The binder covers a patch of a helix-turn-helix domain-containing protein made up of a threonine-rich helix, the loops on either side of it, and a short stretch near the N-terminus. It is a 94-residue minibinder that lays two helices against this surface.

Target sequence: MSAVTPREREIIGWMAAGKTAAEIGAILAISPITVTTHIANAKAKLGVFKETALVAEALRNGIIR

Starting binder: HNNAGDRRYLLALIARLKRQIAAVSREIDRLDRLAWYWFQRRKKVPPGSREDRAIIRILKAIDKAMHRPGRRFIRLSGQSEAAHERLAEVERQM

A model of the two together, with the target as the first chain:
Amino acid sequence: MSAVTPREREIIGWMAAGKTAAEIGAILAISPITVTTHIANAKAKLGVFKETALVAEALRNGIIR
Amino acid sequence: HNNAGDRRYLLALIARLKRQIAAVSREIDRLDRLAWYWFQRRKKVPPGSREDRAIIRILKAIDKAMHRPGRRFIRLSGQSEAAHERLAEVERQM
């Protein structure tokens, strides 16, 4: 399984807390484009197509709490 | 194209897109690991120091370098999703 990076895990955590890509970018001091890229890459690594599925899969795999 | 030929074409397209997505994902991961290294270093220097400001510049440069591969990744992912949808439609007609 391709590993989710620490930054990707951090972003998924904020998604689970209900933050938008713009809000996450502000929190992490990165552009929303970079946040969207990380979300897309994490989705590919976990084999899901939707952001809600990404959060659910990350919880199932113990990537986030 | 007939349904069998369309299916063969779409399977080949999906395989190509998967390889391209994997390659771009590796590029994104490399940039992300570099950013993570500097992010962790930043925690060990005084806020506002000369070193802190230099690290911020490095992090901003990495963020900008991410834009091109990021856009490419999103585009390829969309093409892959569309190809999978088309394949499912073709298979329903068979």

Every structure here, and every gain, loss or tie in binding, is computed rather than measured. Each mutant is made from the current lead and compared with it, beginning with the starting binder. All mutations are in the binder.

Asp63 rests against target Ile30 and hydrogen-bonds to Thr34 and the Ser31 backbone, Arg71 grazes target Ile33, and Ile74 sits on target Thr36. Is p.Asp63Ser/p.Arg71Met/p.Ile74Trp a good or bad idea for binding?

A bad idea: predicted binding drops sharply, and the binder has no reliable placement. Serine may be too short to replace the aspartate, or tryptophan too bulky, but the three effects cannot be separated.

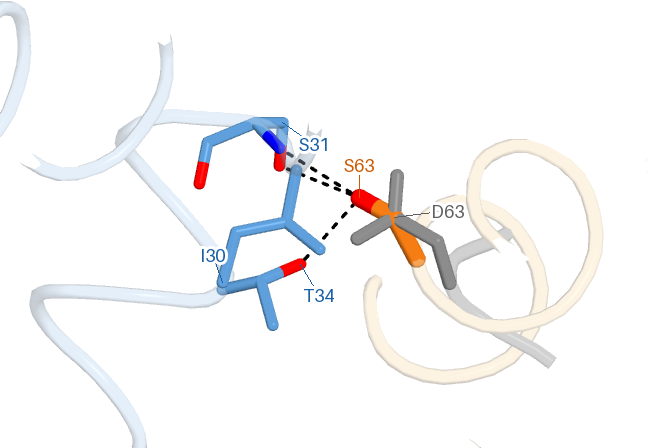
The p.Asp63Ser site, with the old side chain gray, the new one orange, and target Ile30, Ser31 and Thr34 blue. Each close-up shows one of several predicted models, with close polar atoms joined by dashes; the discussion ignores those that don't recur across predictions.

Asp63, on the binder's second helix, meets target Ile30, Ser31 and Thr34 where a loop runs into a helix. Does p.Asp63Arg alone hurt binding?

Yes, predicted binding suffers badly, and no convincing complex forms. The start of a helix generally welcomes a negative hydrogen-bond acceptor, so a long, positive donor is probably a poor match.

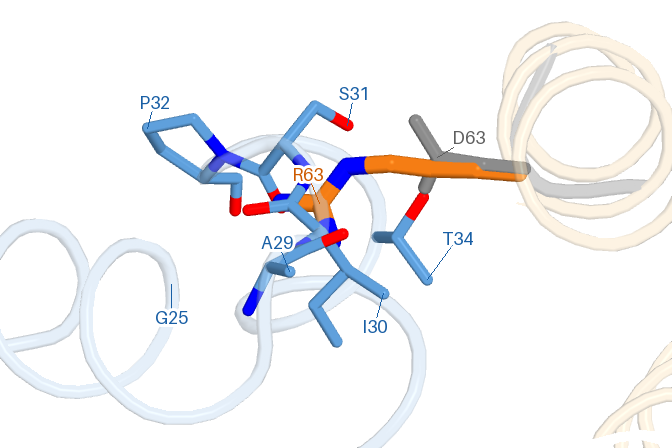
p.Asp63Arg laid onto the earlier pose, near target residues including Ile30, Ser31 and Thr34.

Arg16, on the binder's first helix, has no lasting contact with the target. Which way does affinity move with p.Arg16Lys?

Nowhere much; predicted affinity stays put, and the mutation is not kept. Lysine makes no steady contact either, and it preserves the charge.

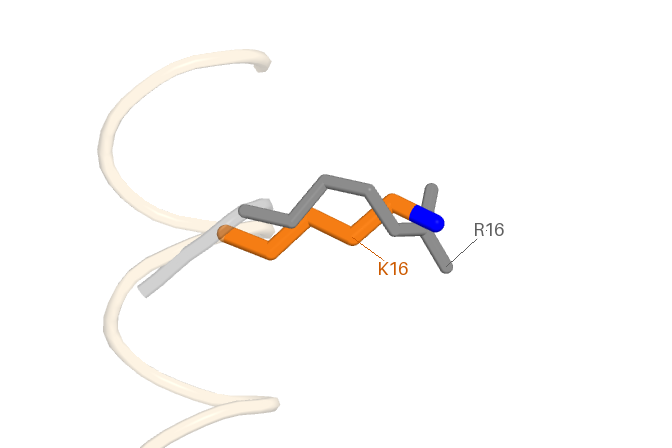
The p.Arg16Lys site, with no target residue near enough to draw.

Met66, on the binder's second helix, lies across target Thr34 and Thr37. Would p.Met66Arg be a step backward?

Yes, modelled binding worsens greatly, leaving the binder's position uncertain. Methionine can fit against threonine methyl groups, whereas arginine probably brings a charge that is costly to bury.

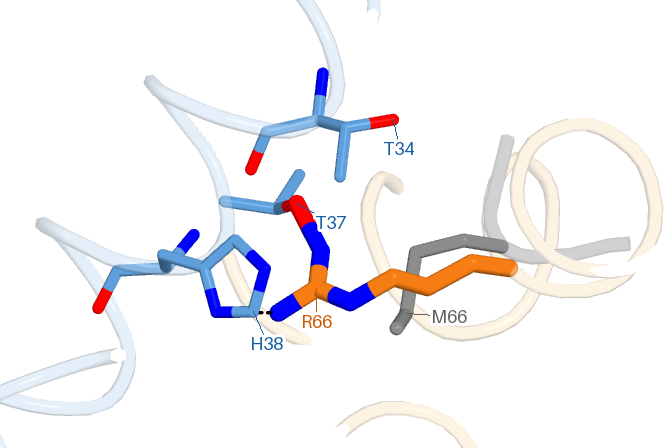
p.Met66Arg beside target Thr34, Thr37 and His38.

Ile28 leans on target Thr37. Asp29 hydrogen-bonds to target Asn41 and forms a salt bridge with Lys45, close to the like-charged Glu8. His67 hydrogen-bonds to target Ser31 and touches Ile33. How is binding affected by p.Ile28Leu/p.Asp29Asn/p.His67Leu?

Very negatively, in the prediction. No trustworthy arrangement emerges. Losing both the salt bridge and the histidine's hydrogen bond is a plausible cause, though no one mutation can be blamed.

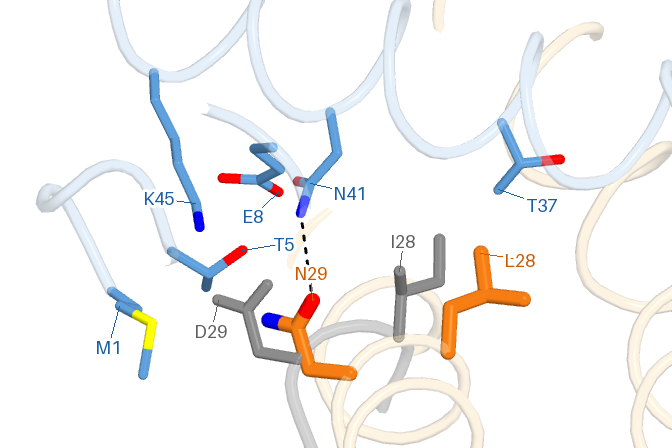
p.Asp29Asn and p.Ile28Leu, with target residues including Glu8, Thr37, Asn41 and Lys45.

Asp32 hydrogen-bonds to target Thr5 and lies against Arg7 and His38, while binder Asp63 and His67 both bond to target Ser31. Good idea or bad: p.Asp32Gln/p.Asp63Lys/p.His67Leu?

Bad; computed binding falls steeply, with no dependable fit. Lysine reverses the charge at position 63 as arginine does, which might suffice, but the other mutations may contribute.

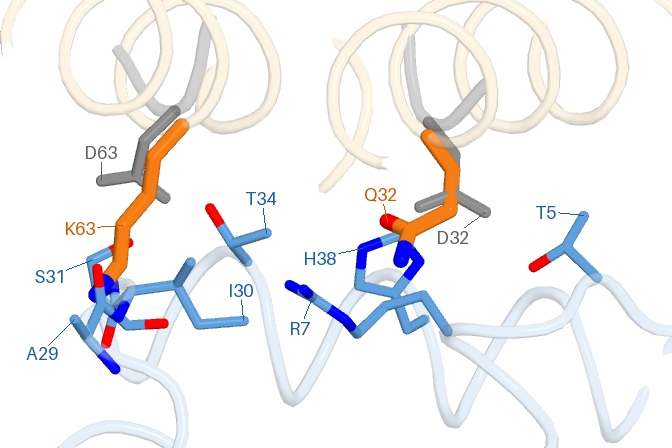
p.Asp32Gln and p.Asp63Lys laid onto the earlier pose, with target residues including Thr5, Arg7, Ser31 and Thr34.

Asp63 and Met66 share target Thr34, Met66 also covers target Thr37, and Ile74 meets target Thr36. Does p.Asp63Ser/p.Met66Ala/p.Ile74Phe harm binding?

Yes, the expected loss is large, and the binder cannot be placed with confidence. Shortening two neighboring side chains may leave the threonines uncovered, while the phenylalanine's part is unknown.

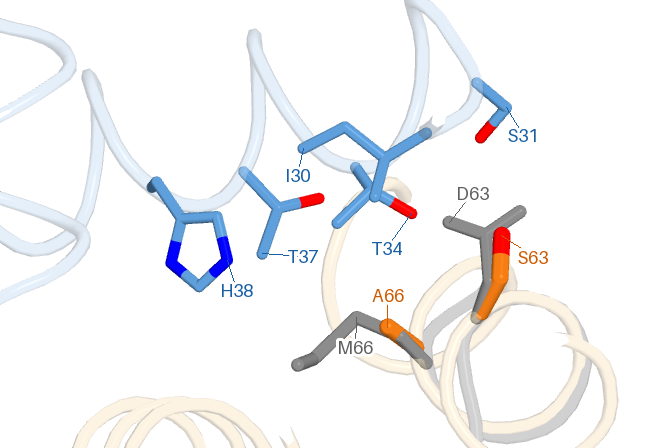
p.Asp63Ser and p.Met66Ala laid onto the earlier pose, near target Ile30, Ser31, Thr34, Thr37 and His38.

Ile28 contacts target Thr37, Asp63 bonds to target Ser31 and Thr34, and Arg71 only brushes target Ile33. In which direction does p.Ile28Val/p.Asp63Arg/p.Arg71Tyr take affinity?

Far downward, by prediction, with no settled binding mode. Arg63 is damaging enough by itself, so this result says little about its two companions.

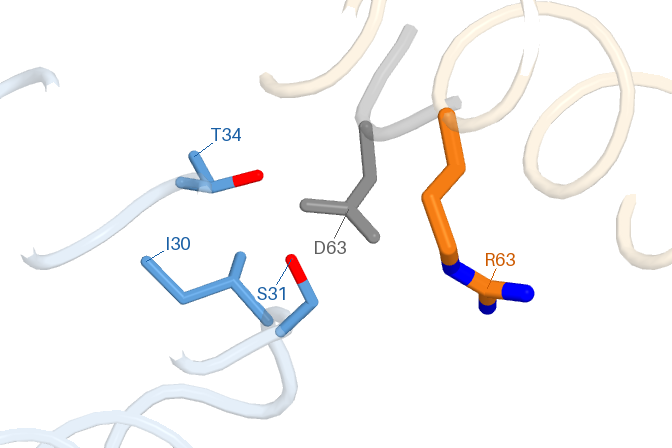
p.Asp63Arg beside target Ile30, Ser31 and Thr34.

Phe39, on the binder's first helix, just reaches target Arg7. Would p.Phe39Arg set the binder back?

No, it is a large predicted step forward, and this mutant becomes the current lead. Arg39 packs against target Arg7, which binder Asp32 stops doing, and the backbone of binder Asp63 gains a hydrogen bond to target Thr34. Two positive charges would ordinarily repel, but arginines can stack their flat ends, and the closer packing may outweigh the repulsion.

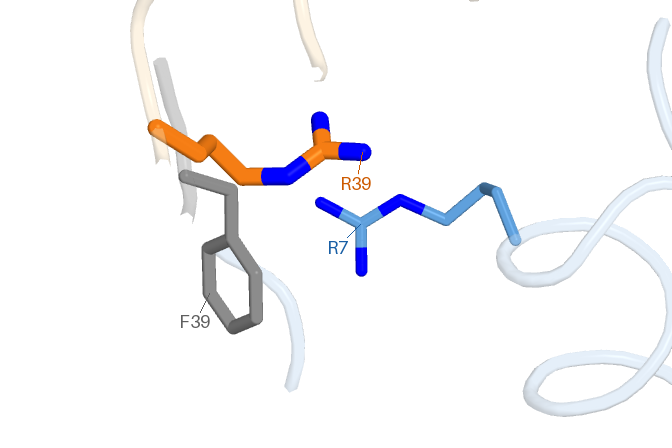
p.Phe39Arg next to target Arg7.

Asp32 now engages target Thr5 and His38, Arg39 lies against target Arg7, and His67 holds target Ser31 and Ile33. How does binding respond to p.Asp32Glu/p.Arg39Gln/p.His67Asn?

Negatively, by a wide computed margin. Glu32 loses the bond to target Thr5, bonds to the Arg7 backbone, and packs against Arg7 and His38. Gln39 trades packing for a hydrogen bond to target Arg7, and Asn67 scarcely reaches the histidine's partners. The Asp63 backbone bond to target Thr34 and the Met66 contact with target Thr37 also vanish. The new bonds apparently cannot compensate for a looser second helix.

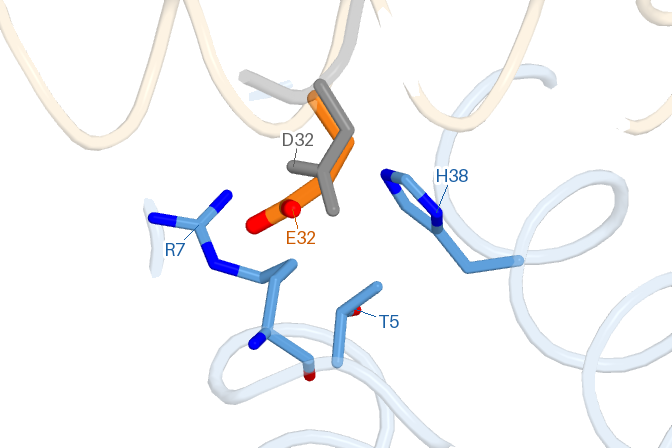
p.Asp32Glu among target Thr5, Arg7 and His38.

Asp29, on the binder's first helix, pairs with target Asn41 and Lys45 while sitting near the negative Glu8. Is p.Asp29Tyr a good move or a bad one?

A bad one; predicted binding plunges, and no clear docking remains. Any relief from repulsion is probably outweighed by losing the salt bridge and crowding a polar site with a ring.

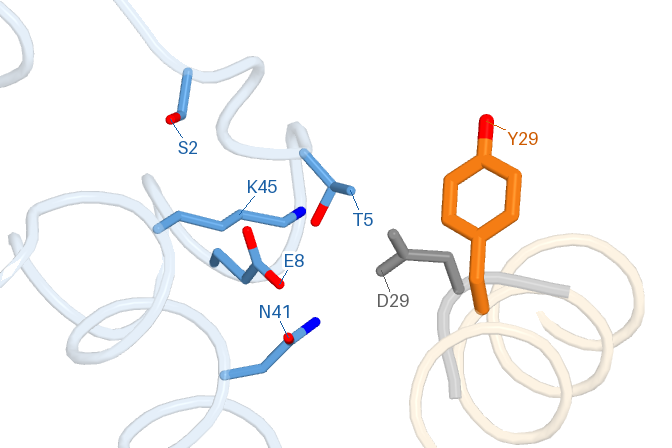
p.Asp29Tyr with target Ser2, Thr5, Glu8, Asn41 and Lys45.

Ala4 makes no stable contact, Asp32 bonds to target Thr5 and touches His38, and Phe73 covers target Ala40, Asn41 and Ala44. Does p.Ala4Pro/p.Asp32Ser/p.Phe73Met hurt binding?

No, it is predicted to help greatly, and all three mutations join Arg39 in the current lead. Pro4 has no steady target contact, Ser32 only skims target Thr5, Arg7 and His38, and Met73 keeps target Ala40 and Asn41. Binder Ile28 gains packing against target Asn41. A smaller residue at 32 or a flexible one at 73 might let the helices settle better, but the contacts do not really explain so large a gain, and no mutation earns sole credit.

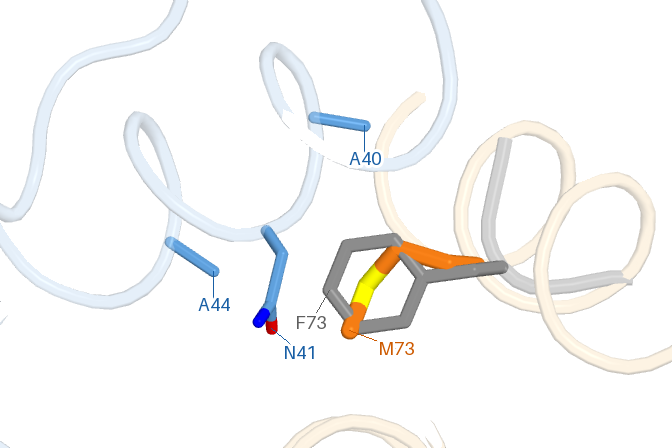
p.Phe73Met facing target Ala40, Asn41 and Ala44.

Ile28 now spans target Thr37 and Asn41. Where does affinity go with p.Ile28Val?

Essentially nowhere in the model, so the lead keeps isoleucine. Valine retains both contacts, suggesting that a smaller branched side chain suffices. Elsewhere, binder Ile74 picks up target Thr37, while binder Asp63 loses a bond to target Ser31 and its backbone bond to Thr34.

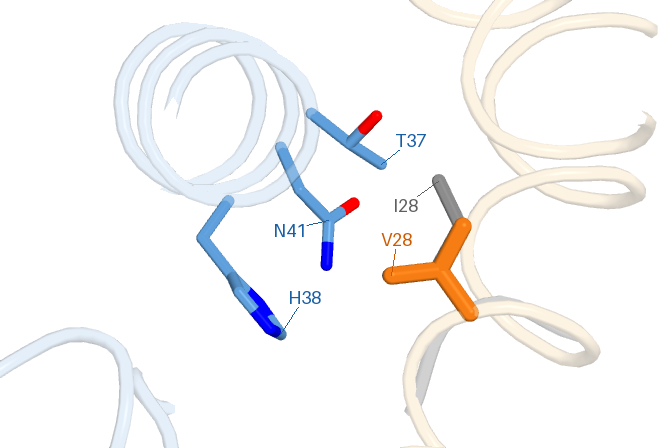
p.Ile28Val against target Thr37, His38 and Asn41.

Met66 still rests on target Thr34 and Thr37. Would p.Met66Phe be a step backward?

No, predicted binding more or less stands still, and methionine stays. The ring keeps both threonines and adds target His38. Binder Met73 reaches target Ala44, but Arg39 loses its packing against target Arg7. Given the result with arginine, position 66 seems to tolerate bulk better than positive charge.

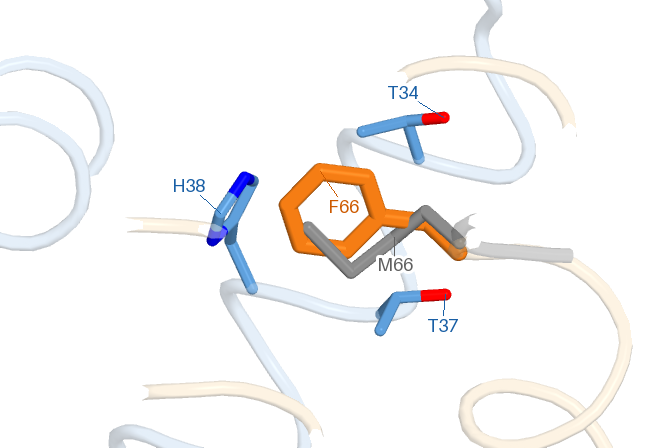
p.Met66Phe beside target Thr34, Thr37 and His38.

Asp29 links to target Asn41 and Lys45, Asp63 to target Ile30, Ser31 and Thr34, and Met73 to target Ala40 and Asn41. What does p.Asp29Phe/p.Asp63Asn/p.Met73Gln do to binding?

It weakens it severely in the prediction, leaving no credible complex. Phenylalanine at 29 may repeat tyrosine's problem, although the other two mutations could also matter.

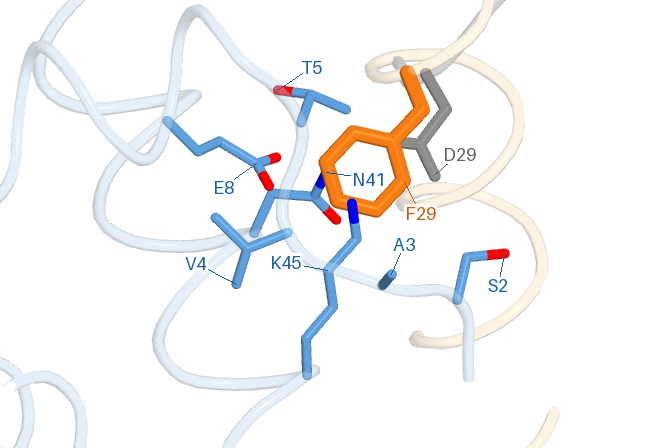
p.Asp29Phe laid onto the earlier pose, with target residues including Thr5, Glu8, Asn41 and Lys45.

Asp29 forms its salt bridge with target Lys45, Asp63 bonds to target Ser31 and Thr34, and His67 meets target Ser31 and Ile33. Is p.Asp29Asn/p.Asp63Asn/p.His67Met a good or bad idea?

Bad; computed binding drops a long way. Asn29 merely brushes target His38, and Asn63 and Met67 hold no steady contacts. Binder Arg39 and Met66 lose their packing too. Because asparagine nearly matches aspartate in shape, the charges may be what matters, though the loss of His67 clouds that inference.

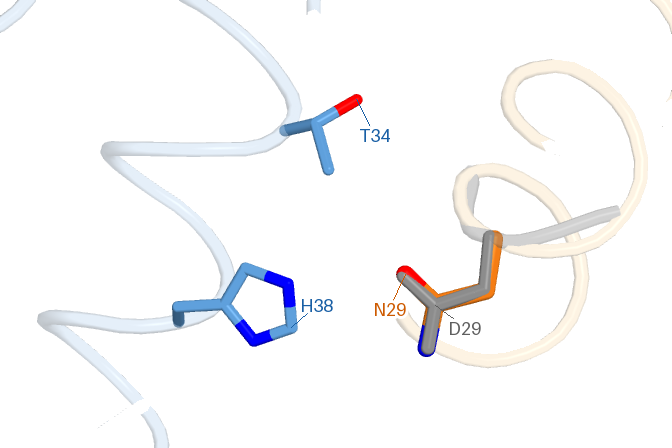
p.Asp29Asn near target Thr34 and His38, with the old binder laid onto the new pose.

The best design overall carries p.Ala4Pro/p.Asp32Ser/p.Phe39Arg/p.Phe73Met. It has a confidently modelled interface and is predicted to bind far better than the starting binder.

Final sequence: HNNPGDRRYLLALIARLKRQIAAVSREIDRLSRLAWYWRQRRKKVPPGSREDRAIIRILKAIDKAMHRPGRRMIRLSGQSEAAHERLAEVERQM

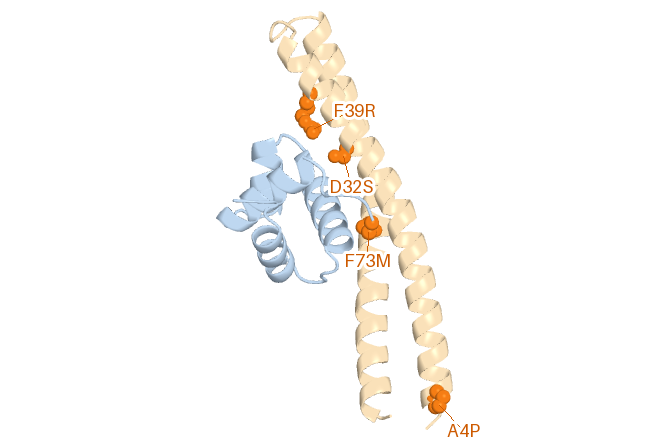
The whole final complex, with the target pale blue, the binder pale orange, and side chains that differ from the start as orange spheres.

For this target, the predictions favor a binder with two aspartate anchors: Asp29 facing target Asn41 and Lys45, and Asp63 facing target Ser31 and Thr34. Between them, nonpolar side chains suit the threonine-rich helix, with isoleucine or valine at binder position 28 and methionine or phenylalanine at 66. Arginine is favored over phenylalanine at 39 despite the nearby target Arg7, and binder Pro4, Ser32 and Met73 are favored as a set. His67 looks worth keeping, although it is never changed alone.

Other binder residues complete the modelled interface without being tested individually: Ser25 on target Asn41, Trp36 on target Pro6, Ile74 on target Thr36, and Glu81 and His84 on target Phe49, with Glu81 also forming a salt bridge to target Lys50. The predictions argue most clearly against arginine at binder position 63 or 66 and tyrosine at 29, and every mutant that gives up either aspartate anchor is expected to bind far worse.